The surface this binder covers is a patch of strands and adjoining loops on a cellulose-binding domain-containing protein from the Mycobacterium ulcerans group. It presents two tryptophans, a tyrosine, some smaller hydrophobic side chains and a scattering of polar groups, including a positively charged arginine.

Target sequence: MLNGESCTSAPDLAPASAPPPPSADDAAATLAVISQWNTGFVANYEIANTGSTALDGWKLEFDLPADESVTRAWSSKLSKTGTHYVLTPESYNTTIAPGSSGTVGFQAAQTSTYSAPANCQLNGKTCGDGPAPTASVRH

The starting design is a helical minibinder of 83 residues: SSEDDDDDDDEELIEILRRMMREIEEILEELEDSEDGKGLRRFFQMLQSKMKRFAKTGDKVLFEELLQELKGLREILKELKAA

The binder's second helix lies over the target's Ile34, Ser35, Trp37, Asn38 and Val42 and reaches Trp74. Its third helix runs past the target's Tyr92, Thr103, Trp74, Arg72 and Gln107 and also meets Trp37.

All structures and changes in binding described here are computed, and none is confirmed by measurement. Each round edits the incumbent, the best design so far, and compares the variant with it. Edited positions always belong to the binder.

## Round 1: position 40

Judged against the incumbent, the variant with leucine 40 to tryptophan has a looser predicted hold on the target. Leu40, on the second helix, rests against the target's Trp37. The larger ring keeps that contact and also reaches the target's Val42, Trp74 and Gln107. However, the binder's Asp36 and Ile76 come away from Trp37, and its Gln68 from Trp74, which suggests that the extra bulk displaces useful neighbours.

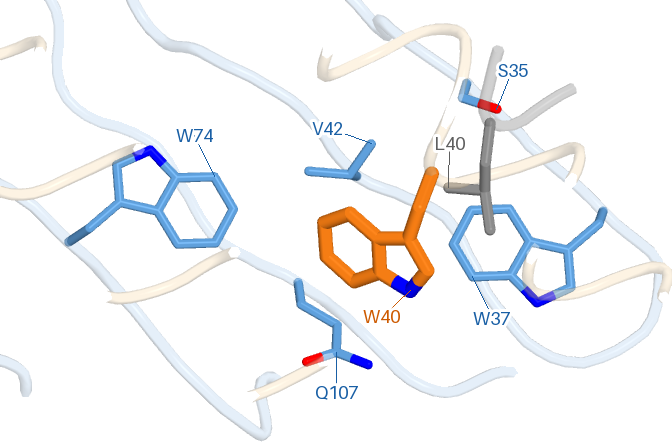
Leucine 40 to tryptophan near the target's Trp37, Val42, Trp74 and Gln107, with the old side chain gray, the new one orange and target residues blue. Only one of the repeated predictions is pictured each time, with dashes for its possible hydrogen bonds; a bond that most other predictions lack is treated as absent in the text.

## Round 2: position 68

The binder with glutamine 68 to methionine is predicted to underperform the incumbent. Both side chains reach from the third helix to the target's Trp74. Elsewhere, new contacts form with the target's Ser35 and Val42, but the binder's Met46 leaves Ile34, and hydrogen bonds from its Gly39 to Ser35 and its Glu65 to the Thr103 backbone disappear. A greasier side chain seems to offer little here.

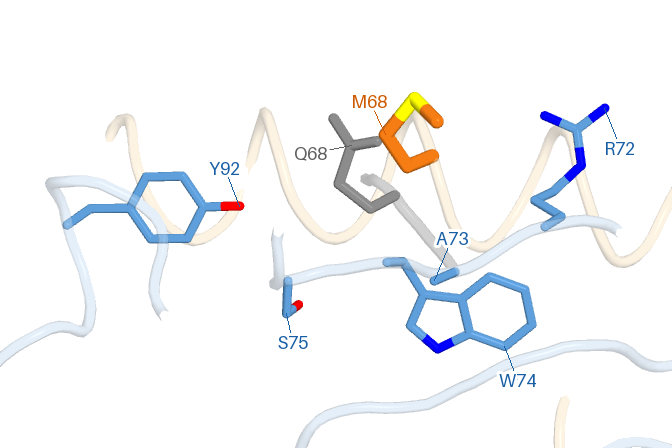
Glutamine 68 to methionine, with the target's Arg72, Trp74 and Ser75.

## Round 3: position 75

In the model, glutamate 75 to tryptophan renders the binder less sticky toward the target. Glu75, on the third helix, lies against the target's Arg72, whereas tryptophan only grazes it. The binder's Leu40 also trades the target's Trp37 for Ser35, and the hydrogen bonds to Ser35 and Thr103 are lost. The edit probably sacrifices a favourable charge without finding a surface for the ring.

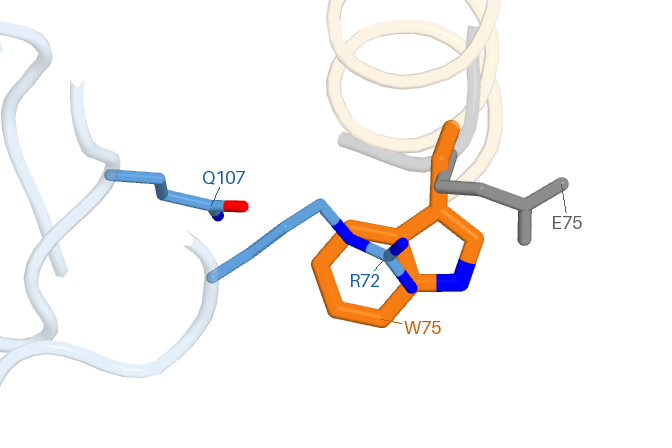
Glutamate 75 to tryptophan, with the target's Arg72 and Gln107.

## Round 4: positions 40 and 69

Next to the incumbent, the variant with leucine 40 to phenylalanine and glutamate 69 to tyrosine is expected to bind worse. Phe40 meets the target's Trp37 as leucine does. Tyr69, on the third helix, stays against the target's Trp74 and adds hydrogen bonds to Asn44 and the Gly105 backbone, while the binder's Glu65 loses its bond to Thr103. These contacts do not readily explain the decline, and neither edit can be singled out.

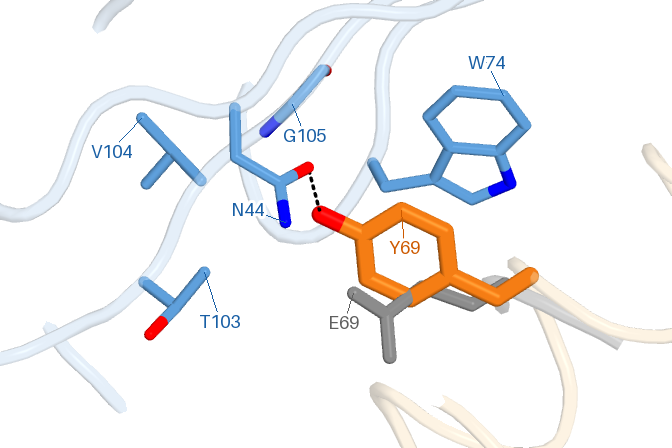
Glutamate 69 to tyrosine, with the target's Asn44, Trp74 and Gly105.

## Round 5: positions 69 and 79

With glutamate 69 to valine and glutamate 79 to histidine, the computed hold is far looser than the incumbent's. In the incumbent, Glu69 leans on the target's Trp74 and Glu79 forms a salt bridge with its Arg72. Valine is shorter and less suited to a helix, and histidine has no negative charge. Either could matter, but the variant cannot be placed reliably on the target, so its contacts are unknown.

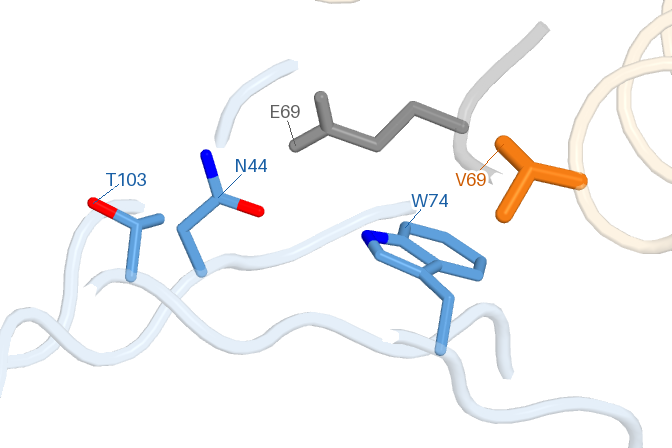
Glutamate 69 to valine, with the target's Asn44, Trp74 and Thr103.

## Round 6: positions 64 and 75

The binder with glutamate 64 to aspartate and glutamate 75 to aspartate falls short of the incumbent in predicted binding. Both edits shorten a side chain on the third helix while keeping its charge. Position 64 loses touch with the target's Tyr92, while Asp75 turns a simple contact with the target's Arg72 into a salt bridge. The lost reach, or aspartate's weaker preference for helices, may outweigh that gain.

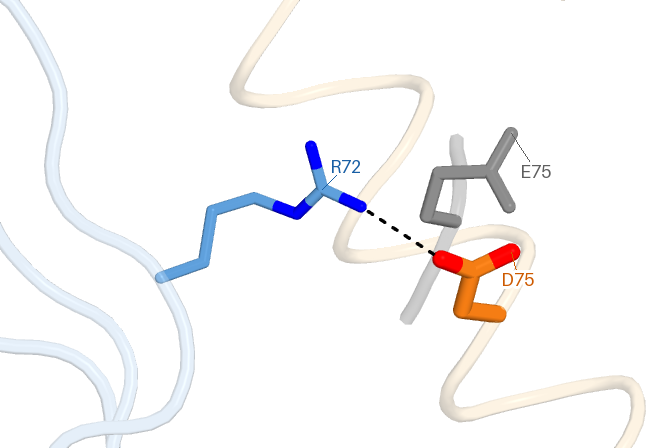
Glutamate 75 to aspartate, with the target's Arg72.

## Round 7: position 43

Phenylalanine 43 to tyrosine makes the modelled binder stickier toward the target. Phe43, on the second helix, sits among the target's Ile34, Val42 and Trp74. Tyrosine keeps only the Val42 contact, but gains a hydrogen bond to the target's Gln107, plausibly through its added hydroxyl.

The binder also settles differently. Its Glu65 now hydrogen-bonds to the target's Ser75 instead of Thr103, its Gln68 bonds to Arg72, and a backbone hydrogen bond links its Glu69 with Gln107, although its Glu79 gives up the salt bridge. The benefit likely comes from this whole polar network. Tyr43 is carried forward in the new incumbent.

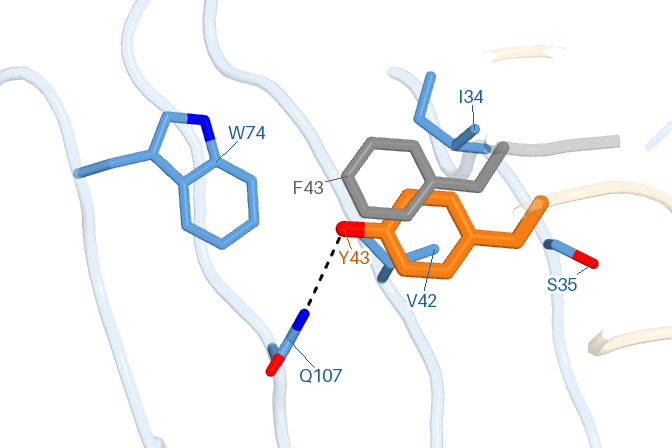
Phenylalanine 43 to tyrosine, with the target's Ile34, Val42, Trp74 and Gln107.

## Round 8: position 40

Next to the incumbent, the leucine 40 to serine variant is predicted to bind much worse. Leucine covers part of the target's Trp37, which the small, polar serine hardly reaches. Since tryptophan also fares poorly here, the position appears to need a hydrophobic side chain of moderate size.

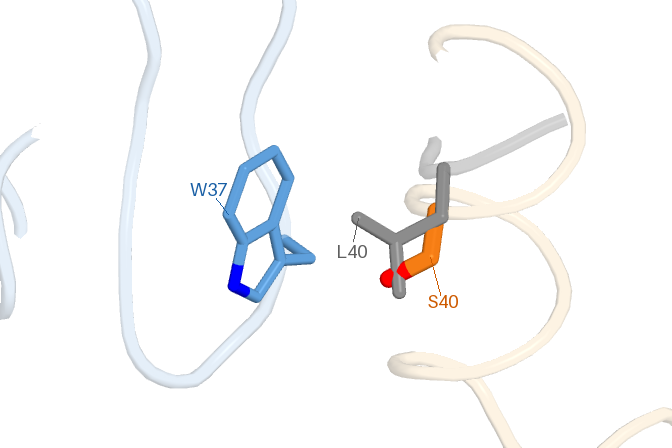
Leucine 40 to serine, with the target's Trp37.

## Round 9: position 72

Glycine 72 to valine leaves the binder with a far looser predicted hold. The binder's Gly72, on the third helix, just brushes the target's Arg72 and Gln107. Valine presses against Arg72 and Trp74, and the binder moves. Its Glu79 regains the salt bridge, but its Tyr43, Glu65 and Gln68 lose the hydrogen bonds formed in round 7. The branched side chain probably acts as a wedge.

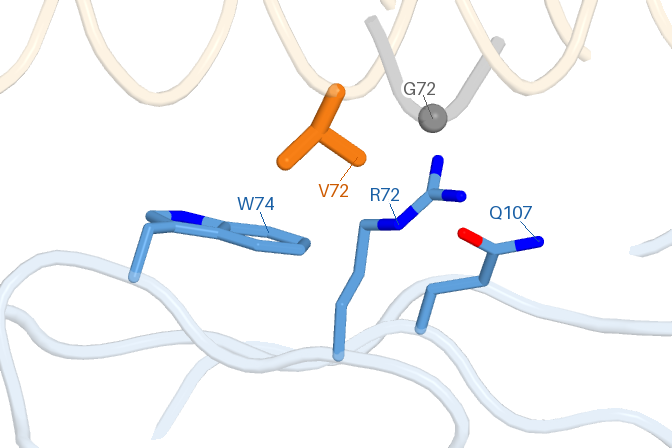
Glycine 72 to valine, with the target's Arg72, Trp74 and Gln107.

## Round 10: positions 43 and 80

The binder with tyrosine 43 to lysine and leucine 80 to phenylalanine is computed to underperform the incumbent by a wide margin. Lysine removes the aromatic side chain that meets the target's Val42 and bonds to Gln107, while phenylalanine enlarges a third-helix residue that only skims the target's Thr39. Losing the tyrosine is a plausible cause, but the edits come together and no dependable bound arrangement emerges.

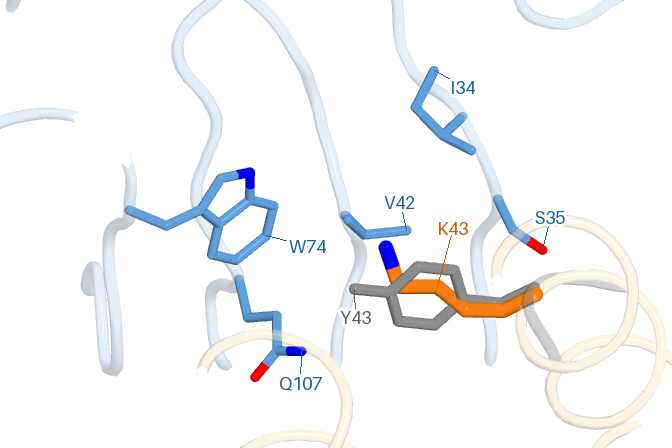
Tyrosine 43 to lysine, with the variant laid onto the earlier design's pose beside the target's Val42 and Gln107.

## Round 11: positions 39 and 68

Together, glycine 39 to alanine and glutamine 68 to glutamate render the binder stickier in the prediction. Ala39 preserves the backbone hydrogen bond to the target's Ser35 and may steady the second helix, since alanine favours helices more than glycine does. Glu68 stays against the target's Trp74 and converts the hydrogen bond with Arg72 into a salt bridge. Neither edit is tested alone, so the credit cannot be divided. Both join Tyr43 in the new incumbent.

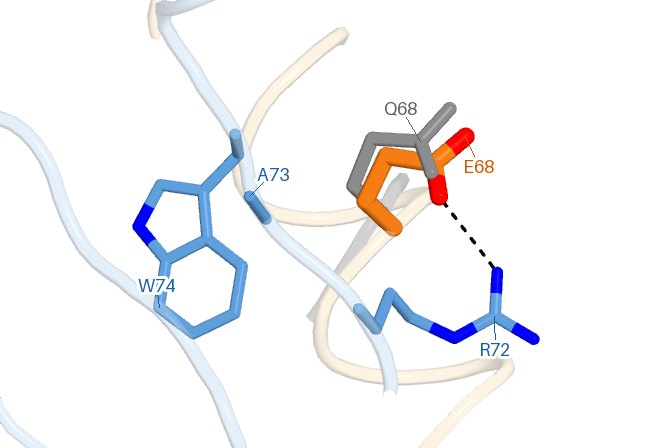
Glutamine 68 to glutamate, with the target's Arg72 and Trp74.

## Round 12: position 72

Next to the incumbent, the glycine 72 to alanine variant is expected to bind far worse. The added methyl group meets the target's Trp74, and the binder repositions, picking up contacts with Ile34, Tyr92 and Thr103. Its Tyr43 loses the hydrogen bond to the target's Gln107, and its Asp36 lets go of Asn38. Even a methyl seems too large for this spot.

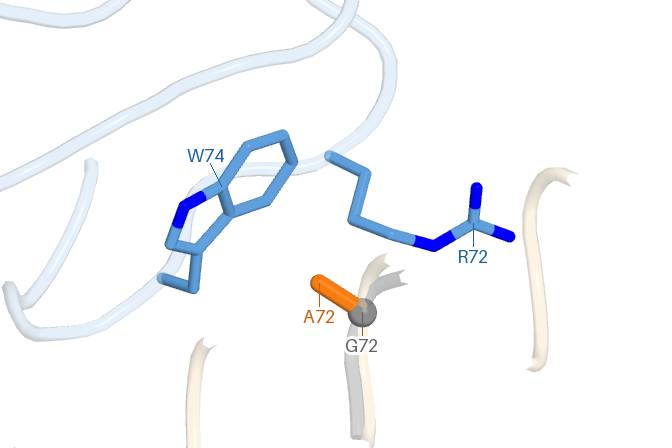
Glycine 72 to alanine, with the old binder laid onto the new pose beside the target's Arg72 and Trp74.

## Round 13: position 72

Judged against the incumbent, the glycine 72 to serine variant has a much looser modelled hold. Serine fits against the target's Arg72 and Gln107 and hydrogen-bonds to the latter, while the binder's Tyr43 gains a contact with Ser35. Nothing is visibly lost, so the contacts do not explain the result. Considered alongside valine and alanine, it suggests that there is little room for any side chain.

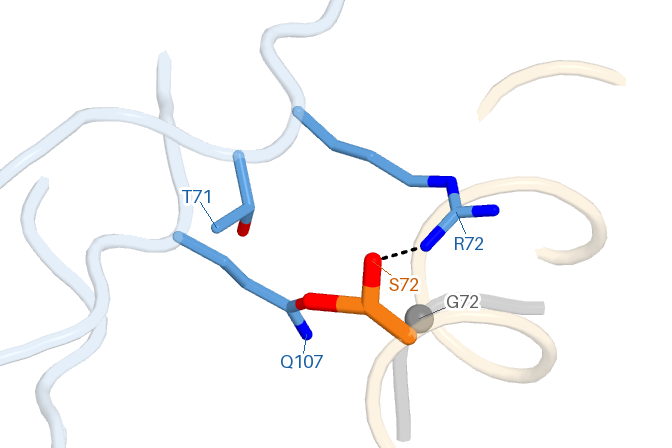
Glycine 72 to serine, with the target's Arg72 and Gln107.

## Round 14: position 36

The binder with aspartate 36 to proline is predicted to trail the incumbent badly. Asp36, on the second helix, touches the target's Trp37 and Asn38 and hydrogen-bonds to the Asn38 backbone. Proline keeps only the Trp37 contact. The binder shifts, gaining contacts that include its Glu64 with the target's Tyr92, but its Tyr43 loses Gln107 and its Glu65 loses Trp74 and Ser75. Asp36 therefore appears to help anchor the whole arrangement.

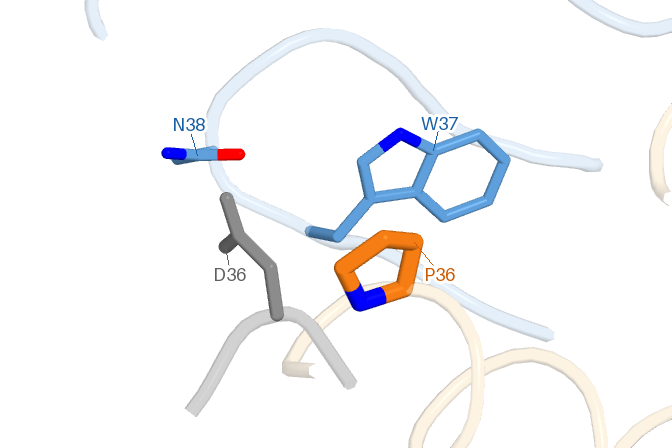
Aspartate 36 to proline, with the target's Trp37 and Asn38.

## Round 15: positions 36 and 64

Aspartate 36 to proline, combined with glutamate 64 to tyrosine, makes the modelled binder less sticky than the incumbent. Proline again gives up the target's Asn38, and the same contacts of the binder's Tyr43 and Glu65 vanish. Tyr64 lies against the target's Tyr92, where the incumbent's glutamate makes no lasting contact. The decline is smaller than with proline alone, so the pairing of aromatic rings may partly compensate.

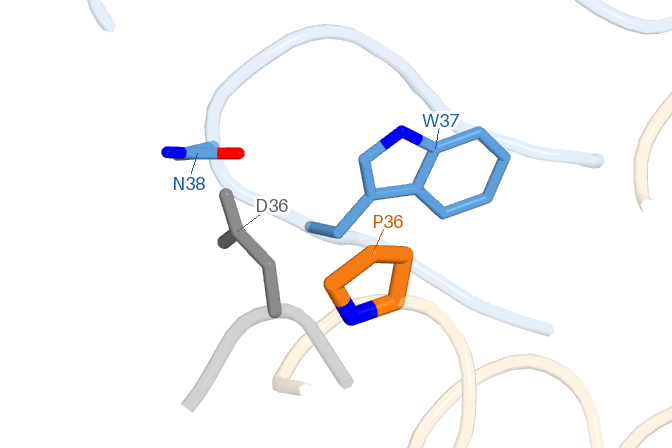
Aspartate 36 to proline, from the variant with both edits, with the target's Trp37 and Asn38.

## Round 16: position 43

Next to the incumbent, the tyrosine 43 to phenylalanine variant has far worse predicted binding. Without the hydroxyl, the bond to the target's Gln107 is gone and the ring returns to Ile34, Val42 and Trp74. The binder moves, and its Glu65 leaves the target's Trp74 and bonds to Thr103 again. Its Asp36 also loses contact with the target's Asn38, and its Val61 with Tyr92. This reversal supports the idea that the hydroxyl sets how the binder sits.

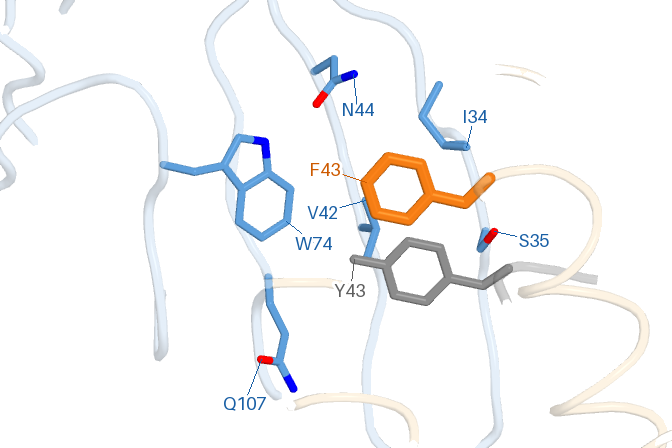
Tyrosine 43 to phenylalanine, with the target's Ile34, Val42, Trp74 and Gln107.

## Round 17: positions 43 and 64

With tyrosine 43 to phenylalanine and glutamate 64 to tyrosine, the computed hold is looser than the incumbent's. Phe43 again trades the target's Gln107 for Ile34 and Trp74, the binder shifts, and its Glu65 loses Trp74 and Ser75. Tyr64 meets the target's Tyr92. The loss is milder than with phenylalanine alone, perhaps because a ring covers Tyr92 better than glutamate can.

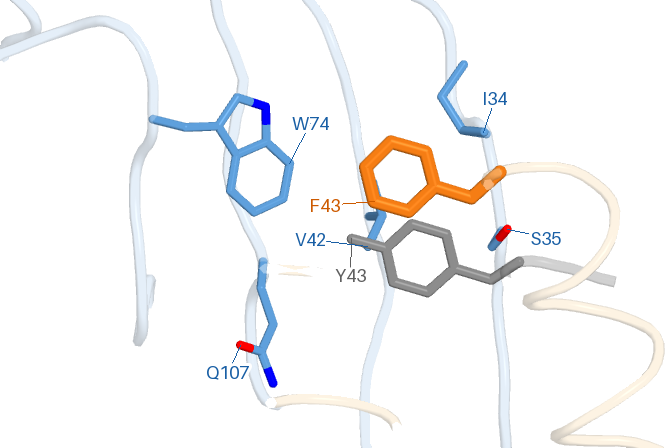
Tyrosine 43 to phenylalanine, from the variant with both edits, with the target's Val42, Trp74 and Gln107.

## Round 18: positions 64 and 72

The binder with glutamate 64 to tyrosine and glycine 72 to alanine is predicted to underperform the incumbent. Ala72 meets the target's Trp74 and the binder repositions, costing its Tyr43 the bond to Gln107 and its Val61 the contact with Tyr92. Tyr64 rests on the target's Tyr92 instead. It again appears to soften a loss, as the variant declines less than the one with alanine alone.

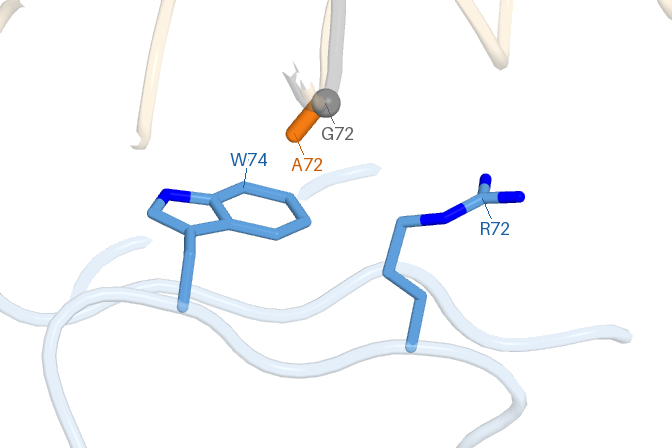
Glycine 72 to alanine, with the old binder laid onto the new pose beside the target's Arg72 and Trp74.

## The resulting design

The best design overall comes from round 11 and carries glycine 39 to alanine, phenylalanine 43 to tyrosine and glutamine 68 to glutamate. It is predicted to bind far better than the starting design, and its interface is modelled with confidence.

Final sequence: SSEDDDDDDDEELIEILRRMMREIEEILEELEDSEDGKALRRYFQMLQSKMKRFAKTGDKVLFEELLEELKGLREILKELKAA

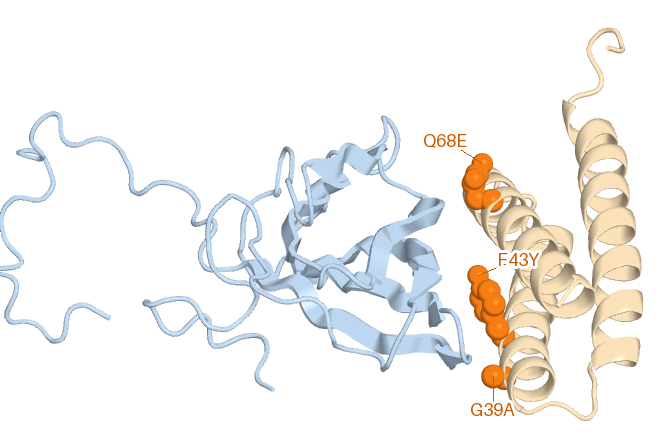
The whole final complex, with the target pale blue, the binder pale orange and the side chains that differ from the start as orange spheres.

## What this target wants from a binder

On the binder's second helix, the predictions favour tyrosine at 43, where it meets the target's Val42 and hydrogen-bonds to Gln107. They favour aspartate at 36 for the target's Asn38 backbone, and a medium-sized hydrophobic residue, leucine, at 40 for Trp37. The binder's Ile76 also covers Trp37, and its Met46 covers Ile34, though neither is varied.

On the third helix, they favour glycine at 72, probably to allow a close approach. Glutamates at 65, 68 and 69 lie against the target's Trp74, with Glu65 bonding to Ser75 and Glu68 pairing with Arg72. Glu68 earns its place only jointly with Ala39. Tyrosine at 64, facing the target's Tyr92, softens several predicted losses, but is never tried alone.

The predictions argue against any of the tested side chains in place of Gly72, against proline at 36, tryptophan at 40 or 75, serine at 40 and methionine at 68, and against removing the hydroxyl at 43. Added contacts often accompany weaker predicted binding, so the designs favoured here are those that keep the helices close and the polar network around the target's Gln107, Arg72 and Ser75 intact.